Mutants of an antibody Fv against a gammaproteobacterial ABM domain-containing protein

The target was an ABM domain-containing protein from Gammaproteobacteria: MSNNTLSIIAVLKAKTGQRDNLKSALQALIVPTRKEDGCLDYALFQLQETPDVFYVRESWKGQEALDAHIALPHFQAFVEQMDSLLAEPLQLIRLTAVEP

The starting Fv, with its heavy chain (HC) and light chain (LC) each numbered sequentially, was: VH: EVQLVQSGAEVKKPGSSVKVSCKASGYTTNLVYISWVRQAPGQGLEWMGEIYTFDDTTYYAQKFQGRVTITADESTSTAYMELSSLRSEDTAVYYCARRPWYNFFLEYWGQGTLVTVSS VL: NFMLTQPHSVSESPGKTVTISCTRSSGSIDDQSVQWYQQRPGSAPTTVIYRNNKRASGVPDRFSGSIDSSSNSASLTISGLKTEDEADYYCQSYDASGFALVFGGGTKLTVL

Predicted starting complex, target first:
Amino acid sequence: MSNNTLSIIAVLKAKTGQRDNLKSALQALIVPTRKEDGCLDYALFQLQETPDVFYVRESWKGQEALDAHIALPHFQAFVEQMDSLLAEPLQLIRLTAVEP
Amino acid sequence: EVQLVQSGAEVKKPGSSVKVSCKASGYTTNLVYISWVRQAPGQGLEWMGEIYTFDDTTYYAQKFQGRVTITADESTSTAYMELSSLRSEDTAVYYCARRPWYNFFLEYWGQGTLVTVSS
Amino acid sequence: NFMLTQPHSVSESPGKTVTISCTRSSGSIDDQSVQWYQQRPGSAPTTVIYRNNKRASGVPDRFSGSIDSSSNSASLTISGLKTEDEADYYCQSYDASGFALVFGGGTKLTVL
């Protein structure tokens, strides 16, 4: 795909007792996000040994696509819940694709 | 607490450039945008552009495209705004302000830097 | 892209209620959140309302924000006006198509 492809992992840790609420809030993002023109990949994972922790694997056509995603109502609805759900600030890890 | 401290007032001649600095202190992260907003005497707030300090992605208001350059130095937690080809109507207070990457409101503001352009 | 239009000035007596409007010129006011800033003379702006109706830390509950989709506008309402509320007030939103913050023209509030 484009040389401007943005690959990231978001790391989210639930507050004690908020695991299922965080899972539900993140699940609600999946379908709307995958419908966005700029979204190339969007998948939610829960860590097996530390199930309060979730990873979102994301790929975007570029930073403008991610900025457009962040401005959309479904993502802003999640932002409004972050203080009640997250034990620590959302972590964003930028990745470089390693090709064969 | 996050604080944004800007460089001091400047007096410039038409046709020259000015570079204003904005140093962040306190709890800081590079997952933020630093915006620049100016205010001419007796006028409103005017957004000029911003930089994402994580990867230096920049966005500029169309009015300033070609005259403004916004940069950041992560090692000093300092952002810069340079405005070139100065005119008298560029006389204004220039503010820096900060938003987290997921917010579209400016959470912290610098104290402002007066730039006076006169011959 | 769009503009946000505010009245140039409003005035009201201490103890009364004032409402400052912010009208979006194109597209829907509901597309992006609206913020409100207070600016006292000689000072930097400070946030009073974010995400349409949330008060910033330390802002009294007599400040409130609202959205009216039918008039395509946002409002800042200040009840129980105090002389220290005398300031300029700006609304602000985001233009997602242009990746730009958009400010209203500002409203000078005079408390007589």

All structures and binding effects described here came from computation, not from experiment.

The first mutant changed Q to F at position 32 of the LC, in CDR-L1. Its predicted affinity trailed that of the starting design. LC Q32 had hydrogen-bonded to the backbone of target A71, a helix residue. Phenylalanine rested against A71 but had no donor to offer, and the nonpolar contact apparently did not make up for the bond.

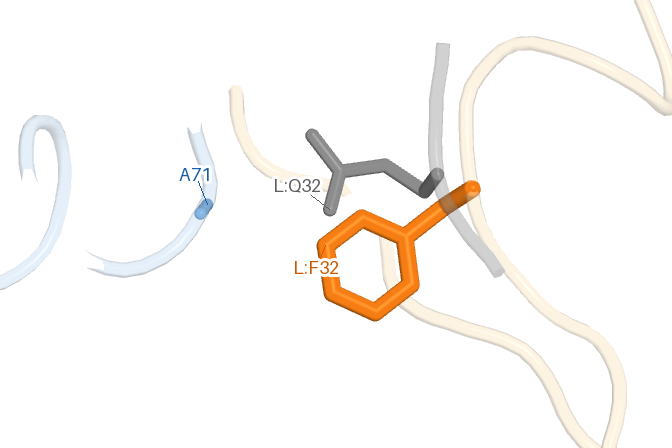
LC Q to F at position 32 beside target A71, with the old side chain gray, the new one orange and the target blue. Throughout, dashed lines are the polar contacts of just the one model drawn; the text goes by what most predictions agree on, which may be fewer bonds.

The next mutant combined D to N at position 55 of the HC (CDR-H2) with F to L at position 99 of the LC (CDR-L3). The double change was neutral for predicted binding, so the starting design stayed. HC position 55 exchanged a salt bridge with target R94 for a hydrogen bond to target Q63, to which HC Y33 also gained a bond. LC L99 still met target E64 but no longer covered D67. Gains and losses may have cancelled.

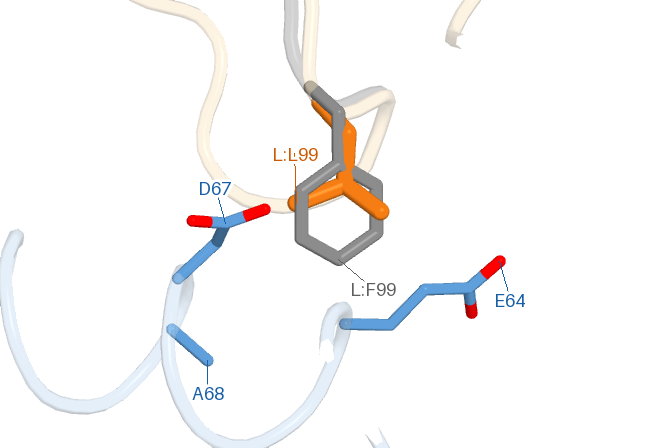
LC F to L at position 99, with target E64, D67 and A68.

HC Y to L at position 59 followed, also in CDR-H2. The modelled interaction with the target suffered badly compared with the start. HC Y59 had lain against target E64 and D67 and hydrogen-bonded to D67. Leucine cannot make that bond, a plausible cause, although the mutant could not be placed reliably enough to read its contacts.

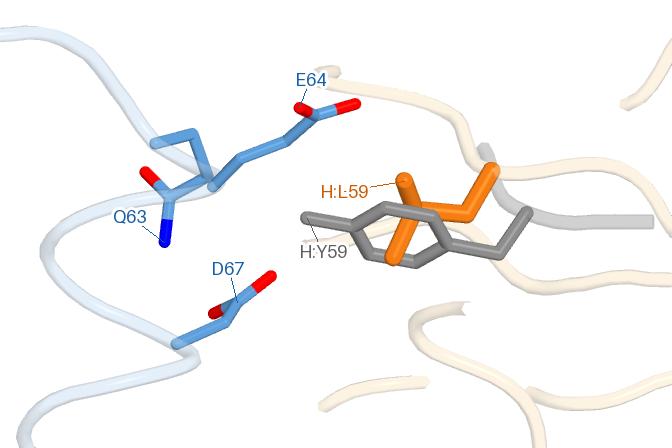
HC Y to L at position 59, with target Q63, E64 and D67.

Another mutant took HC Y to H at position 59. Relative to the starting design, this made the Fv a poorer predicted binder. Although aromatic and able to form hydrogen bonds, histidine only grazed target D67. It was probably too short to reach the carboxylate as the tyrosine hydroxyl had.

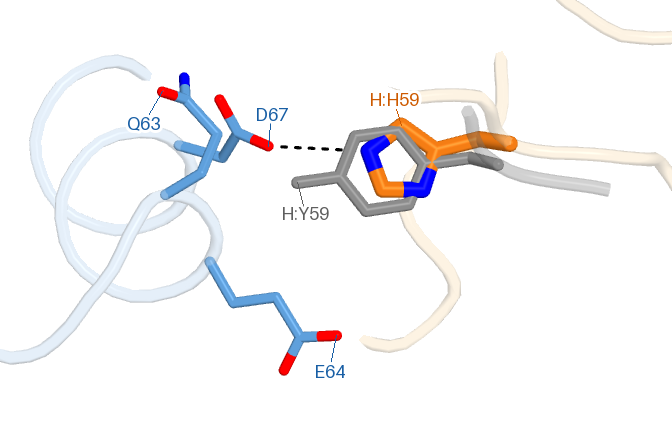
HC Y to H at position 59, near target Q63, E64 and D67.

Elsewhere in CDR-H2 came HC F to W at position 54. Put simply, the Fv was predicted to stick more tightly, and this mutant became the best design so far. HC F54 had leaned only on target R94. The larger indole spread across the strand residues L6, I8, L92 and R94, and a backbone hydrogen bond to R94 appeared. Covering this largely hydrophobic patch likely accounted for the gain.

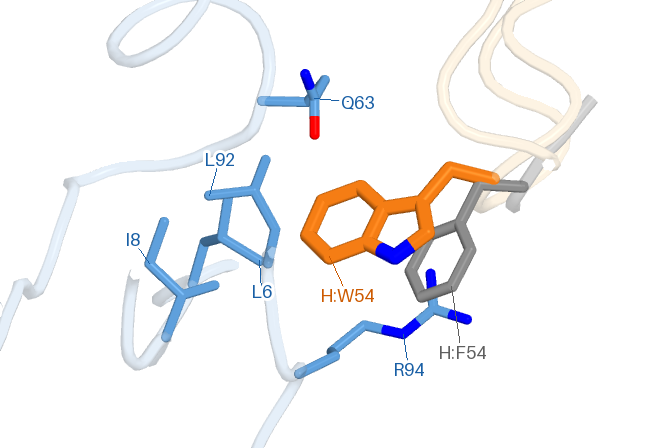
HC F to W at position 54, with target L6, I8, Q63, L92 and R94.

With HC W54 carried forward, the next mutation was HC F to T at position 104, in CDR-H3. The computed affinity fell far below that of the best design so far. HC F104 had covered target I70, A71 and Q76, all in helices. The mutant gave no trustworthy bound structure, so it can only be inferred that a small, polar, branched side chain filled this space poorly.

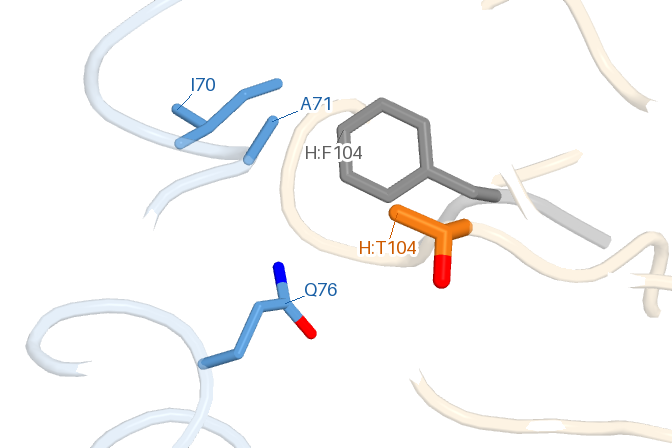
HC F to T at position 104, with target I70, A71 and Q76.

HC N to M at position 103 was then paired with LC F to N at position 99. The change hurt predicted binding and was dropped. HC M103 settled on target V79, which the asparagine had only brushed, and HC Y102 picked up target F75. However, LC N99 gave up the ring's packing on target E64 and D67, keeping only a marginal touch on D67, and HC F104 lost target Q76. These losses may have outweighed the gains, but neither mutation was tested alone.

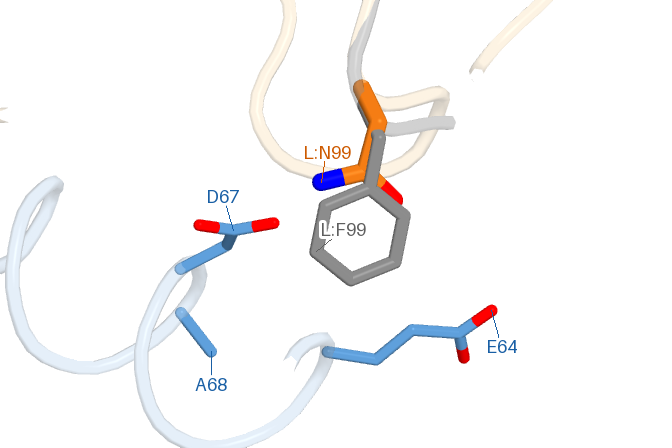
LC F to N at position 99, with target E64, D67 and A68.

Back in CDR-H2, a mutant carried HC Y to F at position 52. Its modelled interaction with the target benefited, and it became the best design so far. Both rings sat against target Q63, so the hydroxyl appeared dispensable. Elsewhere, HC W101 traded target F75 for L66, and LC R51 lost a hydrogen bond to target Q76 and contact with V79. These shifts did not clearly explain the improvement.

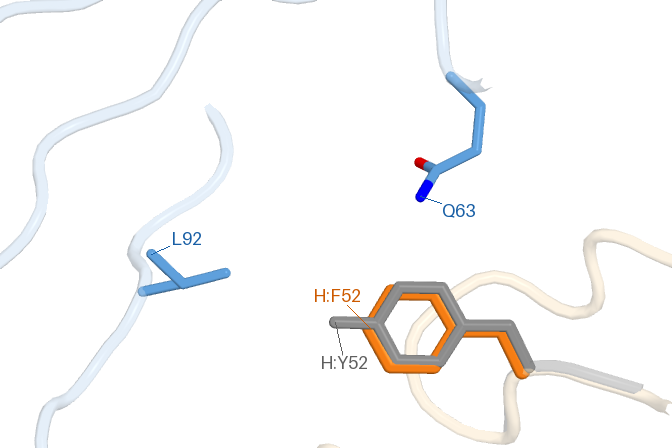
HC Y to F at position 52, with target Q63 and L92.

HC D to N at position 55 was next made alone. Relative to the best design so far, it gave a better predicted binder and was kept. In this background HC D55 had no salt bridge and only skimmed target Q63 and R94, whereas the neutral amide hydrogen-bonded to Q63. Replacing a poorly paired charge with a bonded group probably helped. The earlier double mutant had differed both in giving up a salt bridge and in carrying an LC mutation.

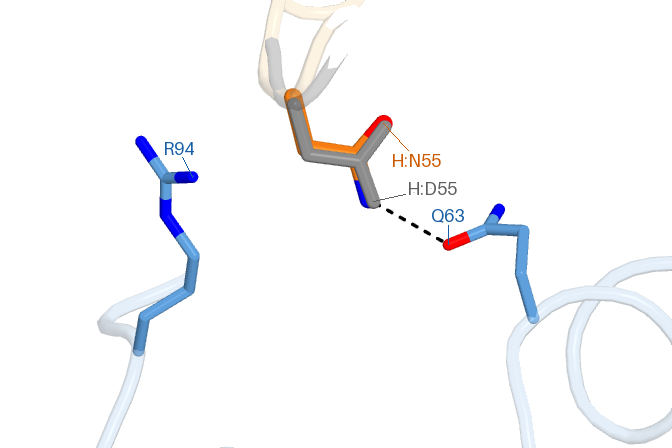
HC D to N at position 55, with target Q63 and R94.

In CDR-H3, the next mutation was HC W to Q at position 101. The Fv was expected to stick about as well as before, and the tryptophan stayed. HC W101 had contacted a hydrophobic cluster of target L66, I70, L90 and L92, of which glutamine kept only I70. HC F104 also lost target Q76. New contacts from HC Y102 to target F75 and from LC F99 to target A68 may have compensated.

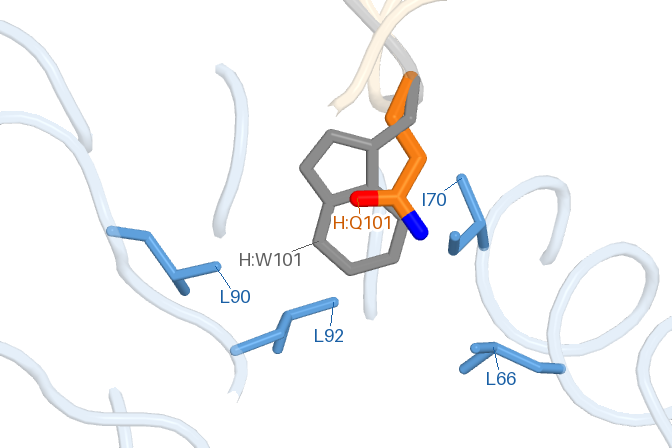
HC W to Q at position 101, with target L66, I70, L90 and L92.

HC Y to I at position 59 conferred a predicted affinity below that of the best design so far. Isoleucine hardly reached target D67, losing the hydrogen bond and the packing on E64, while HC W101 slipped off target L66. Together with the leucine and histidine mutants, this suggested that the acidic stretch of helix was best served by a long aromatic side chain tipped with a hydroxyl.

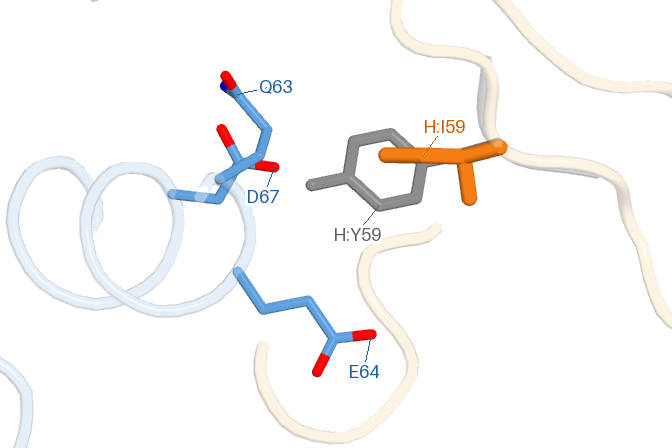
HC Y to I at position 59, with target Q63, E64 and D67.

The change of HC W to M at position 101 was roughly neutral for computed binding and was not adopted. The flexible, nonpolar methionine kept target L66, I70 and L92 but missed L90, and LC F99 gained target A68. As with glutamine, the indole itself seemed replaceable.

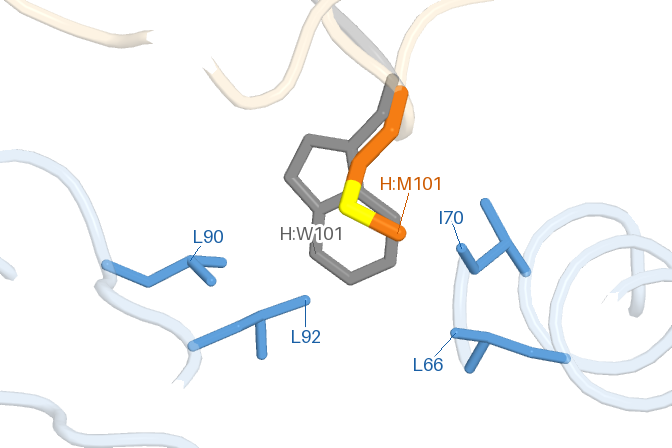
HC W to M at position 101, with target L66, I70, L90 and L92.

A double mutant in CDR-H3 joined HC W to F at position 101 with HC F to L at position 104. The predicted interaction benefited, making this the best design so far. HC F101 held target I70, L90 and L92 without L66, and HC L104 held target A71 and Q76 without I70. HC Y102 gained target F75, and LC F99 gained target A68. Smaller side chains that remained hydrophobic may have let the loops seat better, though neither mutation could be credited separately.

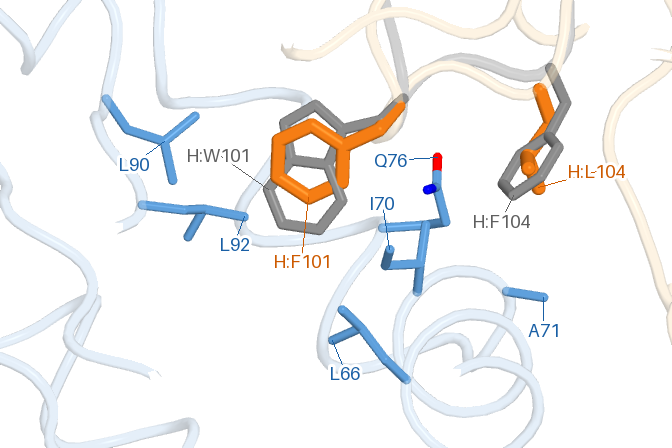
HC W to F at position 101 and F to L at position 104, with target L66, I70, A71, Q76, L90 and L92.

HC N to Y at position 55 was then combined with LC Q to Y at position 32. Relative to the best design so far, the Fv became a far poorer binder in the prediction. HC Y55 lay against target L6, Q63 and R94, and LC Y32 against target A71, but the amides' hydrogen bonds to Q63 and the A71 backbone were gone. Target Q63 also lost its bond to HC Y33 and its contact with HC F52, and HC L31 left target Q91. A new bond from HC T57 to Q63 and contact between HC W54 and target I93 evidently did not compensate. The bulky rings probably disrupted the polar pairing, with each one's share unknown.

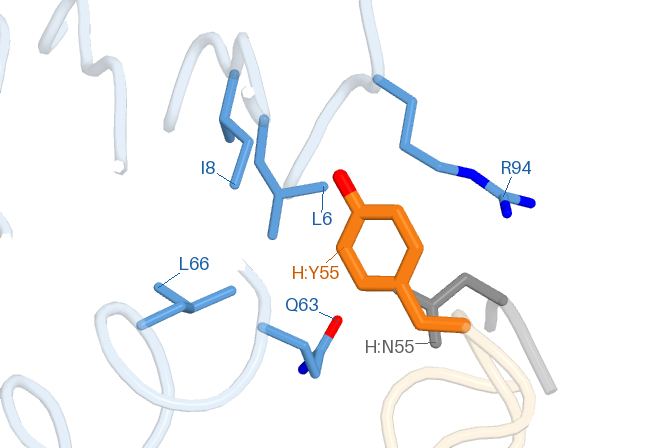
HC N to Y at position 55, with target L6, I8, Q63, L66 and R94.

Another mutant had HC F to L at position 101. In short, it was predicted to stick less tightly than the best design so far. Leucine kept target I70 but fell short of L90 and L92, and HC W54 lost target I8. Lost reach was a likely but incomplete explanation, since glutamine had shed the same strand contacts without penalty when HC position 104 was still phenylalanine.

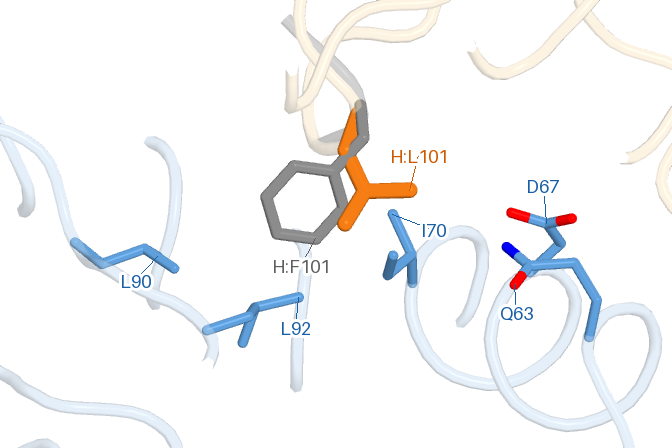
HC F to L at position 101, with target Q63, D67, I70, L90 and L92.

The reversal HC W to F at position 54 conferred a computed affinity about equal to that of the best design so far, so tryptophan remained. Phenylalanine missed target L6 but now kept I8, L92, R94 and the backbone hydrogen bond to R94, well beyond its reach in the starting design. The intervening mutations may have positioned the loop so that either ring served.

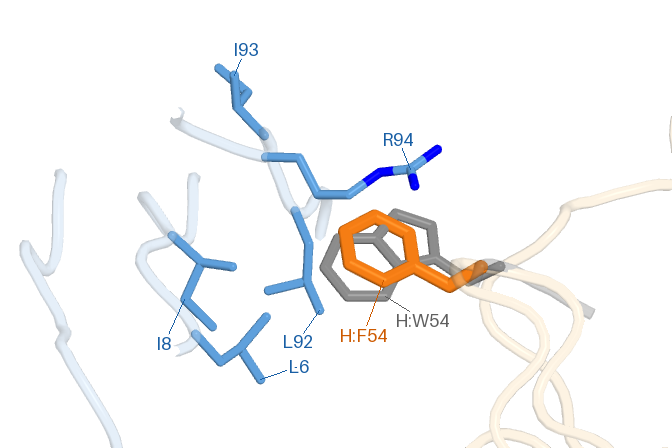
HC W to F at position 54, with target L6, I8, L92, I93 and R94.

The best design overall kept the starting LC and carried five HC mutations: Y to F at position 52, F to W at position 54, D to N at position 55, W to F at position 101 and F to L at position 104. It was predicted to bind far better than the start, with a confidently modelled interface.

Its sequence was: VH: EVQLVQSGAEVKKPGSSVKVSCKASGYTTNLVYISWVRQAPGQGLEWMGEIFTWNDTTYYAQKFQGRVTITADESTSTAYMELSSLRSEDTAVYYCARRPFYNLFLEYWGQGTLVTVSS VL: NFMLTQPHSVSESPGKTVTISCTRSSGSIDDQSVQWYQQRPGSAPTTVIYRNNKRASGVPDRFSGSIDSSSNSASLTISGLKTEDEADYYCQSYDASGFALVFGGGTKLTVL

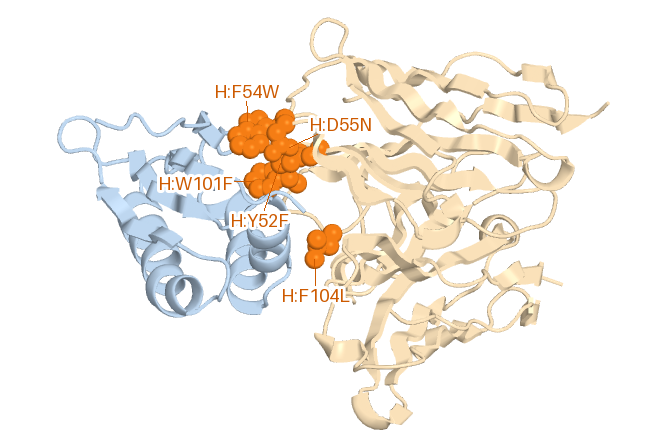
The whole final complex, with the target pale blue, the Fv pale orange and the side chains that differ from the start as orange spheres.

Overall, the predictions favored nonpolar cover for the target's hydrophobic surface. That meant an aromatic ring at HC position 54 over target I8, L92 and R94, with W or F serving in the final background. In CDR-H3 it meant HC F101 spanning target I70, L90 and L92, paired with HC L104 on target A71 and Q76. The unvaried HC Y102 added contact with target F75, V79 and M82. LC F99 lay along target E64, D67 and A68, though its role was never isolated.

On the target's helical face, the predictions favored well-placed hydrogen bonds: HC Y59 to D67, HC N55 to Q63 with HC F52 packed alongside, and LC Q32 to the A71 backbone. They argued against replacing HC Y59, against threonine at HC position 104 or leucine at HC position 101, and against aromatic rings in place of LC Q32, whether alone or together with tyrosine at HC position 55.